# Mutating a minibinder against a DUF5017 domain-containing protein

The target is a DUF5017 domain-containing protein from Cytophagales.

Target sequence: MKKHIPLLAMLLLLLWSCDKTTDDVLPASFKQFQLYPDDIYIINANSDWINRLDVLANDSVKVQVDVTYTEPLHGDLHPEFDGPGTMGYKPHTDFAGLDSLYYTVCVGKDCQTEKVRLIVEKPGDPNECKTVLGQDSLTTKKNTPGQVRIFLNDTICFGENYGGNSIESPRLGTFETIEYSGSYKNTIYVYYPPKDYVGQDSFRYRVYTSRDRSTYEEVIVTVTVTE

Starting binder: MEKIIELEEEIDELVEEVSEEKYLDILIVEVDDKLYEYPLQKRNKENIRRIFEDIIKLNKGKEAKLFLPGGRIYRLIIKE

In silico complex, binder last:
């Protein structure tokens, strides 16, 4: 089962095979690209872990490109990770707060530069922490995937009694998880409504506060699919 | 490509392999079509072993899928 997405990218390739000279052609230069700002959460546990960032994940760049980066003030870059746009970041020891960098992509002479905000947090104190889950919902149009980052409004305590999380599939649609390095808060859940459906759906997630899963906090994520 | 792991017998090897994954931030396991996720706040062998021990204890006689970076899927066989 593929949790990755893009049926649409394959359809575009099929359309490109046409031998027309100029009309309906989708040339590389037509594919103006668009960079979007990134907000990426990083948990700094003062470990030797290098957080993998993908600054192109939210962007409409469809071709292989080179990416250049400015240096952040409060961490180190490791540019050899997985090729363009996927770089490593390690915050400096004890840092918490906002760091930033800029990345630049050029296609021909068309260049764009966008900002990455690195929201660096300390891990919580498991002895003074209470797991609290925030309410979550998403709205999307029929036949249109919707996204939600369900952990952004949560406090999860990762102490000795933490038993993991569980997520139940929606009753009607399906969903996929897109994970990002740095923090669980970056995880994106992508909901796919059933074809031509308008109405409600839902799925449940739990954060277990005991290793045997006998205690937990839970949220039902409500999904609204509109016309 | 799937790989089969007899979890109780191979736990030491699996813990070693998972602890060396530099890009793994969330350990994801599927059992009975339900996803269980373990964000890795501590990336050490003790914490990773603890997670697999919990999976064994809670899922006796079942099969699980462990999802790893690079699209790898390991089938975890758990004895009764």
């Amino acid at each position: 089962m593929k949790k990755h997405i893009p049926l649409l990218a394959m359809l575009l390739l099929l359309l490109w095979s046409c031998d027309k000279t100029t009309d309906d052609v989708l040339p590389a230069s037509f594919k103006q690209f668009q960079l979007y700002p990134d907000d990426i959460y990083i948990i700094n546990a003062n470990s030797d872990w290098i957080n993998r960032l993908d600054v192109l994940a939210n962007d409409s760049v469809k071709v292989q490109v080179d990416v250049t980066y400015t240096e952040p003030l409060h961490g180190d870059l490791h540019p050899e990770f997985d090729g363009p746009g996927t770089m490593g970041y390690k915050p400096h020891t004890d840092f918490a707060g906002l760091d930033s960098l800029y990345y630049t992509v050029c296609v021909g002479k068309d260049c764009q530069t966008e900002k990455v905000r690195l929201i660096v947090e300390k891990p919580g104190d498991p002895n003074e922490c209470k797991t609290v889950l925030g309410q979550d919902s998403l709205t999307t149009k029929k036949n249109t995937p919707g996204q939600v980052r369900i952990f952004l409004n949560d406090t999860i305590c990762f102490g000795e009694n933490y038993g993991g999380n569980s997520i139940e599939s929606p009753r009607l649609g399906t969903f996929e998880t897109i994970e990002y390095s740095g923090s669980y808060k970056n995880t994106i859940y992508v909901y796919y409504p059933p074809k031509d459906y308008v109405g409600q759906d839902s799925f449940r997630y739990r954060v277990y506060t005991s290793r045997d899963r006998s205690t937990y906090e839970e949220v039902i994520v409500t999904v609204t699919v509109t016309e | 490509m799937e790989k089969i792991i007899e979890l109780e017998e191979e736990i030491d090897e699996l813990v070693e392999e998972v602890s060396e994954e530099k890009y793994l931030d969330i350990l994801i396991v599927e059992v009975d079509d339900k996803l269980y996720e373990y964000p890795l706040q501590k990336r050490n062998k003790e914490n990773i072993r603890r997670i697999f021990e919990d999976i064994i204890k809670l899922n006796k006689g079942k099969e699980a899928k462990l999802f790893l970076p690079g699209g790898r899927i390991y089938r975890l066989i758990i004895k009764e």

All structures and binding outcomes here are computed predictions, with no experiment behind them.

## Lys34 to Glu

What does reversing the charge at position 34, on the binder's third strand, do? Predicted binding is improved, and Glu34 becomes the baseline. Lysine formed a salt bridge with target Glu168 but sat near the like charge of target Arg206. Glutamate gives up both and hydrogen-bonds to target Ser166, apparently a worthwhile trade.

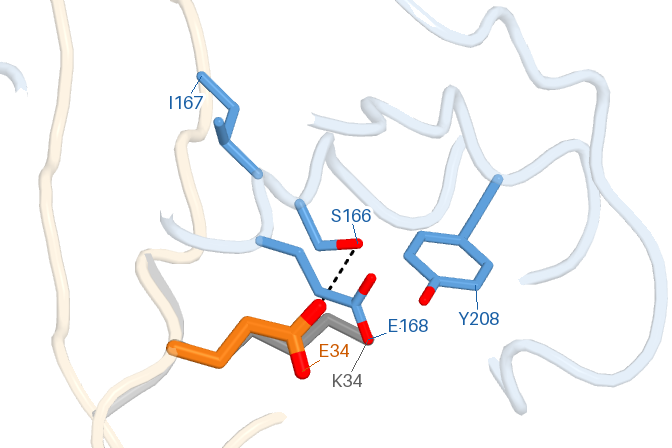
Lys34 to Glu, with the old side chain in gray, the new in orange, and target Ser166, Ile167, Glu168 and Tyr208 in blue. Dashes in these pictures mark polar contacts in a single prediction; the text counts only contacts that most of the models share.

## Leu58 to Asn

How does a polar residue fare here in the binder's second helix? It scores far below the baseline. Both side chains lie against target Asp212 and Arg213, and asparagine adds a hydrogen bond to the target's Arg211 backbone. The contacts do not explain the drop, and Leu58 stays.

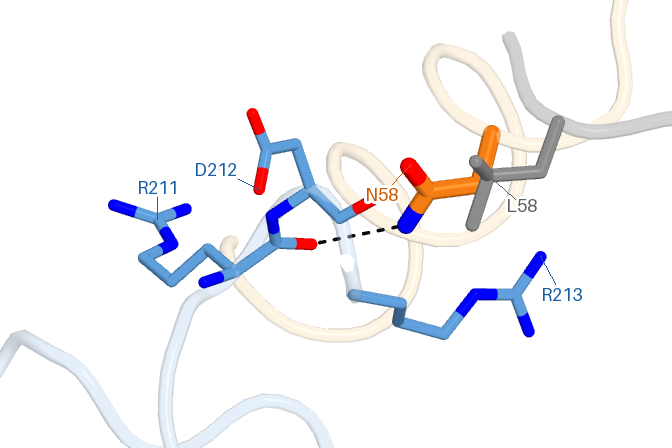
Leu58 to Asn beside target Arg211, Asp212 and Arg213.

## Tyr23 to Gln, Glu34 to Asn, Tyr38 to Trp and Arg50 to Trp

What do these four binder mutations do together? Predicted binding is reduced, so none is kept. Gln23 only grazes target Arg52 and Phe81, where tyrosine rested, and Asn34 lets go of target Ser166. Trp38 reaches target Tyr162 but loses the hydrogen bond to target Arg213, while Trp50 loses one to the target's Glu160 backbone. Any of these losses could contribute.

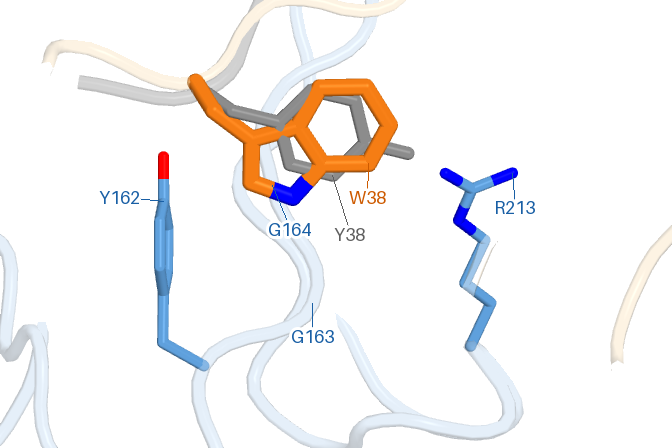
Tyr38 to Trp near target Tyr162, Gly163, Gly164 and Arg213.

## Ile28 to Lys, Glu34 to Asp, Leu58 to Asn and Asn59 to Asp

How does the binder respond to this set? It scores above the baseline, and all four mutations are carried forward. On its second strand, Lys28 hydrogen-bonds to target Thr177 and forms a salt bridge with target Glu179, where isoleucine made no lasting contact. The binder's Asp59 newly pairs with target Arg213, while Asp34 loses target Ser166.

The binder's Asn58 again bonds to the target's Arg211 backbone. It was costly alone, so its partners may compensate, but this step cannot divide the credit.

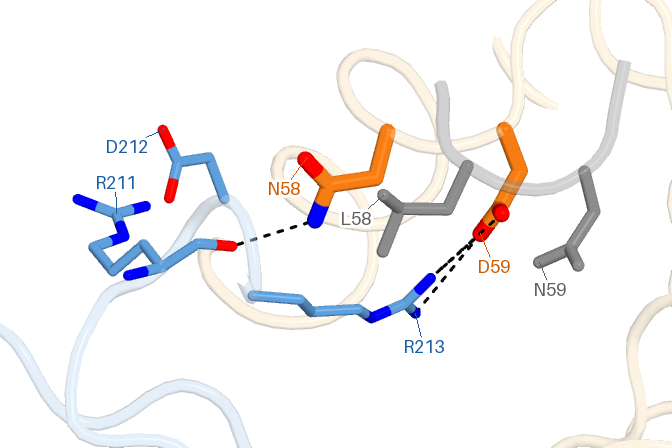
Leu58 to Asn and Asn59 to Asp beside target Arg211, Asp212 and Arg213.

## Asp33 to Gly

Does removing this side chain from a binder loop matter? Predicted binding is essentially unchanged. Neither residue holds a consistent contact with the target, so there is probably little to lose. The baseline keeps Asp33.

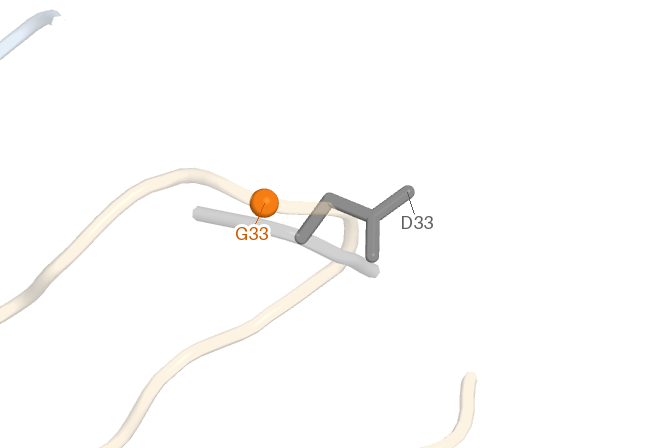
Asp33 to Gly, with no target residue near enough to draw.

## Asp25 to Asn

What if this binder loop residue loses its charge? The design scores about level with the baseline and is not adopted. Aspartate hydrogen-bonds to target Ser181, whereas asparagine bonds to the target's Tyr180 backbone. One polar contact seems to stand in for the other.

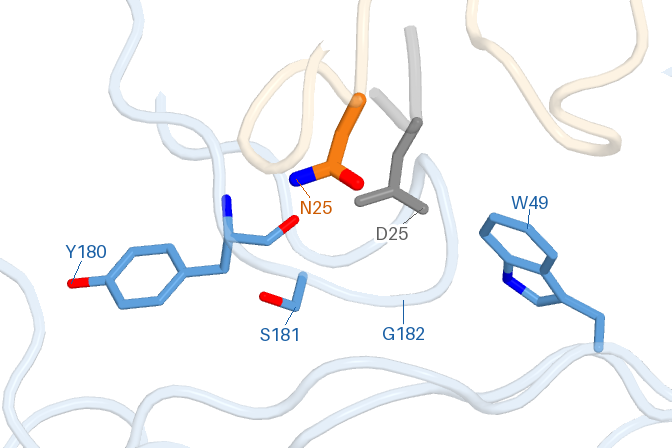
Asp25 to Asn among target Trp49, Tyr180, Ser181 and Gly182.

## Glu37 to Gln

And a similar swap on the binder's third strand? Predicted binding is improved, and Gln37 joins the baseline. Glutamate hydrogen-bonded to target Tyr189 but sat close to the negative charge of target Glu179. Glutamine keeps the backbone pairing with target Asn165 and bonds to target Thr177 and Glu179 instead. Its neutral amide can donate hydrogen bonds, so the gain plausibly comes from relieving repulsion while staying polar.

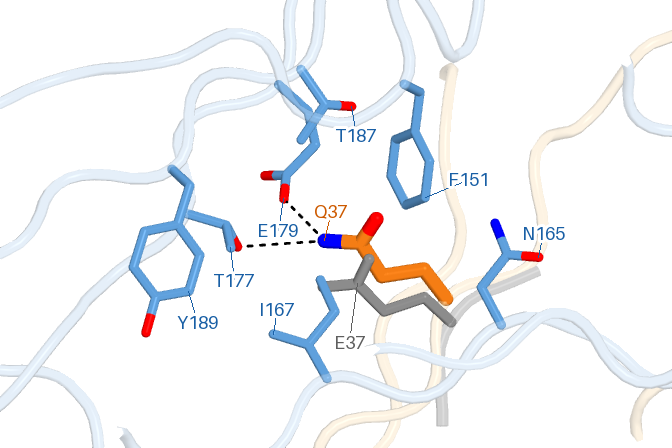
Glu37 to Gln with target Asn165, Ile167, Thr177, Glu179 and Tyr189.

## Gln41 to Glu

What does an added charge do in the binder loop after that strand? It leaves predicted binding about the same. Glutamine leans on target Ile43 and Phe158, while glutamate merely brushes target Pro123 and Phe158. These contacts appear to count for little, and Gln41 remains.

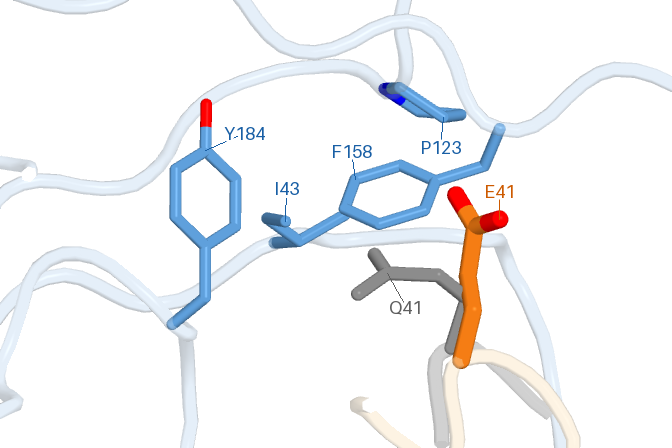
Gln41 to Glu near target Ile43, Pro123, Phe158 and Tyr184.

## Asp59 to Asn

What happens when binder position 59 returns to its starting residue? Predicted binding is essentially unchanged, and the baseline stands. The salt bridge with target Arg213 fades to a glancing contact, which suggests that it is not what sustains the earlier four-mutation gain.

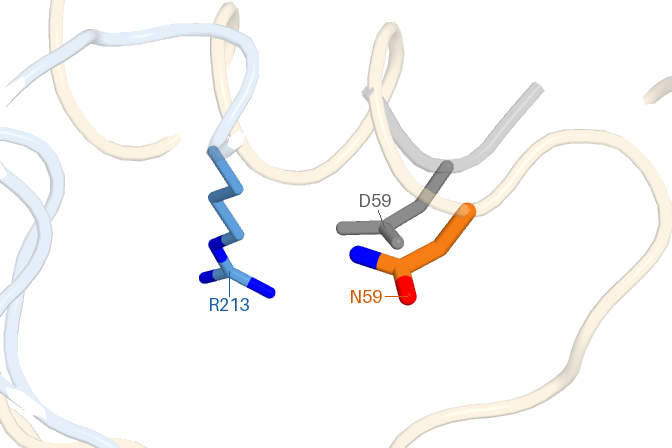
Asp59 to Asn next to target Arg213.

## Asp59 to Ser

How about a smaller side chain at the same binder position? This scores on a par with the baseline, which retains Asp59. Serine also hardly reaches target Arg213, further evidence that the salt bridge is dispensable.

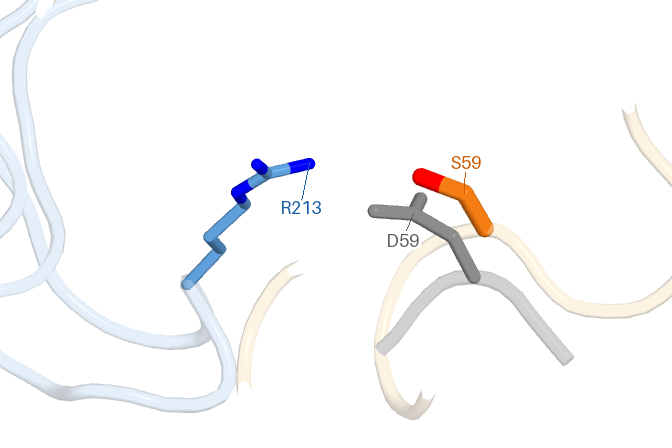
Asp59 to Ser next to target Arg213.

## Asp54 to Asn

What does neutralizing this acid in the binder's second helix do? Predicted binding is sharply reduced, so Asp54 stays. Asparagine still lies against target Arg211 but cannot form aspartate's salt bridge. The binder's nearby Arg50 also loses its hydrogen bonds to the target's Glu160 and Tyr162 backbone. Since the two side chains are nearly the same shape, charge is the likely cause, perhaps partly because it offsets the repulsion between binder Arg50 and target Arg211.

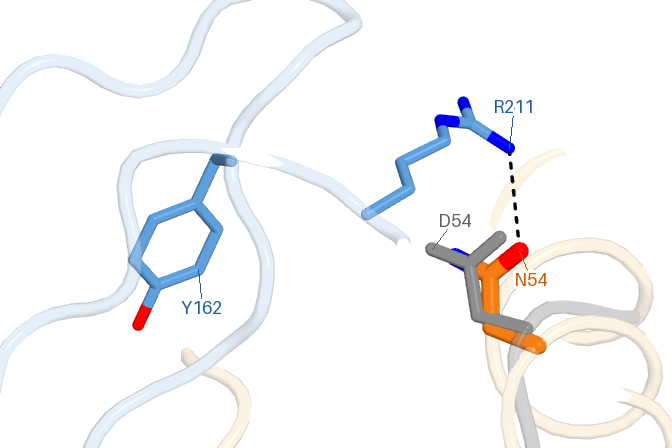
Asp54 to Asn beside target Tyr162 and Arg211.

## Tyr36 to Arg

How does arginine fare in place of this ring on the binder's third strand? It scores far below the baseline and is dropped. Tyrosine rests against target Ser166, Tyr208 and Arg213. Arginine keeps only the last, placing one positive charge beside another. Lost packing and repulsion probably both hurt, despite a new salt bridge from binder Asp34 to target Arg213.

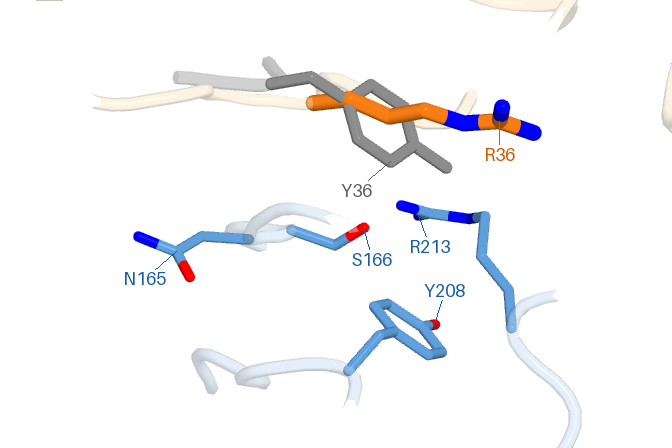
Tyr36 to Arg among target Asn165, Ser166, Tyr208 and Arg213.

## Glu21 to Asp, Glu30 to Pro, Leu35 to Ile and Arg43 to His

What comes of making these binder mutations at once? Predicted binding is greatly reduced, and the baseline holds. Asp21 loses only a faint contact with target Trp49, which His43 touches as arginine did. Ile35 preserves leucine's contacts with target Ile167 and Phe175, and position 30 has no stable target contact either way.

Elsewhere, hydrogen bonds from binder Asp25 to target Trp49 and from binder Gln37 to target Thr177 disappear. Proline lacks a backbone NH and may disturb the binder's second strand, but no mutation is isolated here.

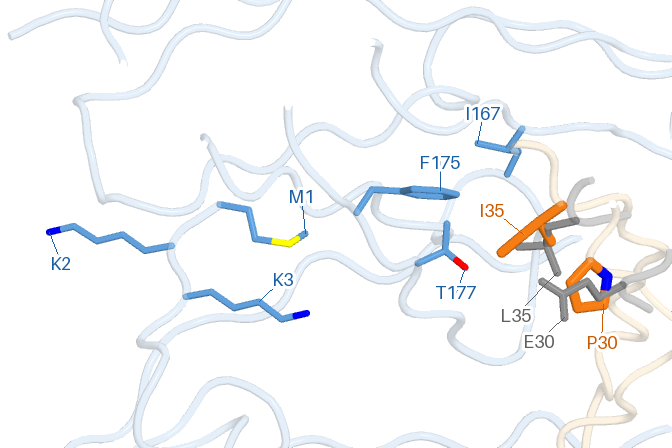
Leu35 to Ile and Glu30 to Pro, with target residues including Ile167, Phe175 and Thr177.

## Leu35 to Val

What does a shorter hydrophobic residue do on the binder's third strand? It scores above the baseline, and Val35 is carried forward. Like leucine, it pairs with the target's Ile167 backbone and touches target Phe175, and it now nestles against Ile167 too. Valine suits β-strands and may fit this patch more neatly, although several surrounding hydrogen bonds also rearrange.

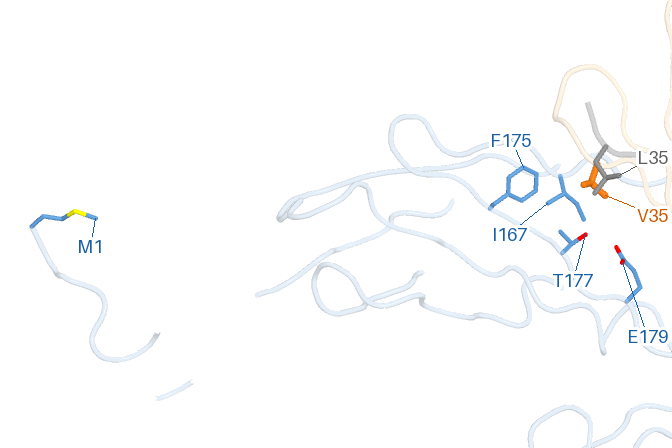
Leu35 to Val with target Ile167, Phe175, Thr177 and Glu179.

## Lys28 to Ile, Val35 to Leu, Tyr36 to Leu and Arg43 to Ser

Where does this combination leave the binder? Predicted binding is heavily reduced, and none of it is kept. The binder shifts on the target. Ile28 loses lysine's bonds to target Thr177 and Glu179, and Ser43 falls away from target Trp49. Leu35 and Leu36 keep their predecessors' partners, so touching target Ile167 is not unique to valine. The losses at position 28 are a plausible cause, but the mutations cannot be separated.

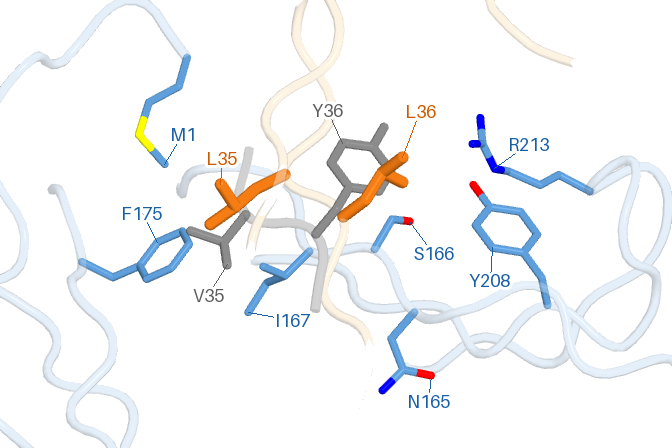
Val35 to Leu and Tyr36 to Leu near target Ser166, Ile167, Phe175, Tyr208 and Arg213.

## Leu24 to His

Does histidine make a difference in this binder loop? Predicted binding is effectively unchanged, and Leu24 remains. Both residues only skim target Trp49, consistent with a position at the fringe of the interface.

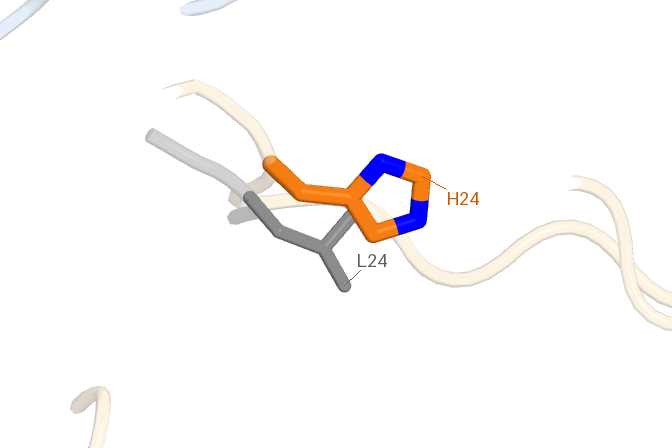
Leu24 to His, with no target residue close enough to appear.

## Asp25 to Leu, Pro39 to Leu, Arg43 to Trp and Asp54 to Glu

How do these binder mutations fare as a group? They score far below the baseline and are discarded. The binder cannot be placed reliably, so its new contacts are unknown. In the baseline, its Asp25 bonds to target Ser181 and Gly182, Pro39 sits against target Phe158 and Tyr162, Arg43 touches target Trp49, and Asp54 pairs with target Arg211. Disturbing so many sites together may be too much.

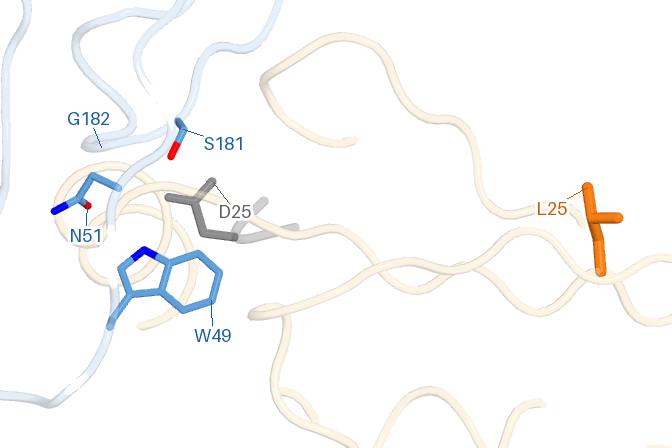
Asp25 to Leu, overlaid on the earlier design's pose, near target Trp49, Asn51, Ser181 and Gly182.

## Lys28 to Leu

What does a hydrophobic residue at binder position 28 do on its own? Predicted binding is steeply reduced, so Lys28 stays. Leucine still touches target Glu179 but can form neither the salt bridge to it nor the hydrogen bonds to target Thr177. This suggests that lysine's charged tip matters, and fits the gain when Lys28 arrived and the loss when isoleucine returned.

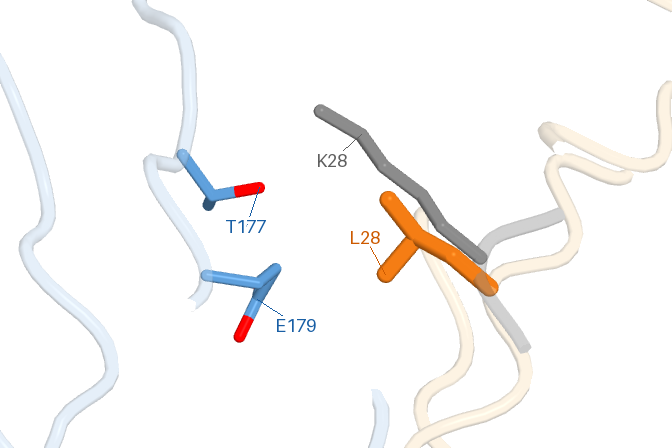
Lys28 to Leu beside target Thr177 and Glu179.

## The resulting design

The best design is the baseline set by Leu35 to Val. It scores far above the start, with a confidently predicted interface, and carries Ile28 to Lys, Lys34 to Asp, Leu35 to Val, Glu37 to Gln, Leu58 to Asn and Asn59 to Asp.

Final binder: MEKIIELEEEIDELVEEVSEEKYLDILKVEVDDDVYQYPLQKRNKENIRRIFEDIIKNDKGKEAKLFLPGGRIYRLIIKE

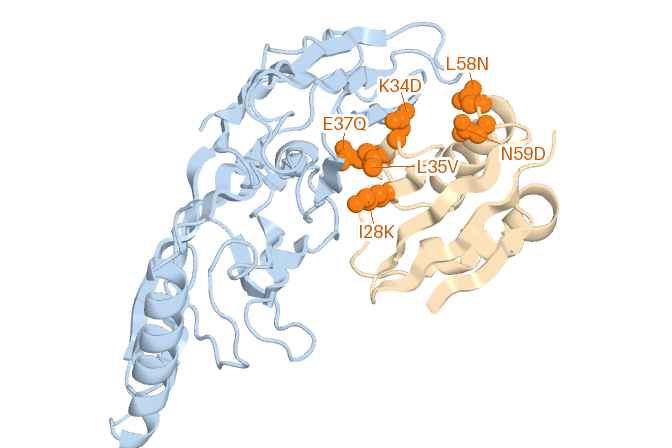
The final complex, with the target in pale blue, the binder in pale orange and side chains that differ from the start as orange spheres.

## What this target wants from a binder

The predictions favor a binder strand that pairs with the target's backbone at Asn165 and Ile167. Along it, they favor valine at 35 against target Ile167 and Phe175, tyrosine at 36 beside target Ser166 and Arg213, and neutral glutamine at 37. Binder Tyr38 and Pro39 extend this surface, though neither is tested alone.

On either side, the predictions favor complementary charges: binder Lys28 for target Thr177 and Glu179, and binder Asp54 for target Arg211. Salt bridges are not equally valuable, since binder position 59 does about as well without one, and position 34 does better with glutamate than with a bridging lysine. Binder positions 24, 25, 33 and 41 tolerate the single mutations tried.

The changes predicted to weaken binding, and so to avoid, are a hydrophobic residue at binder position 28, arginine at 36, an acid at 37 and loss of the charge at 54. Asparagine at 58 calls for caution, as it scores poorly alone and is kept only as part of a combination.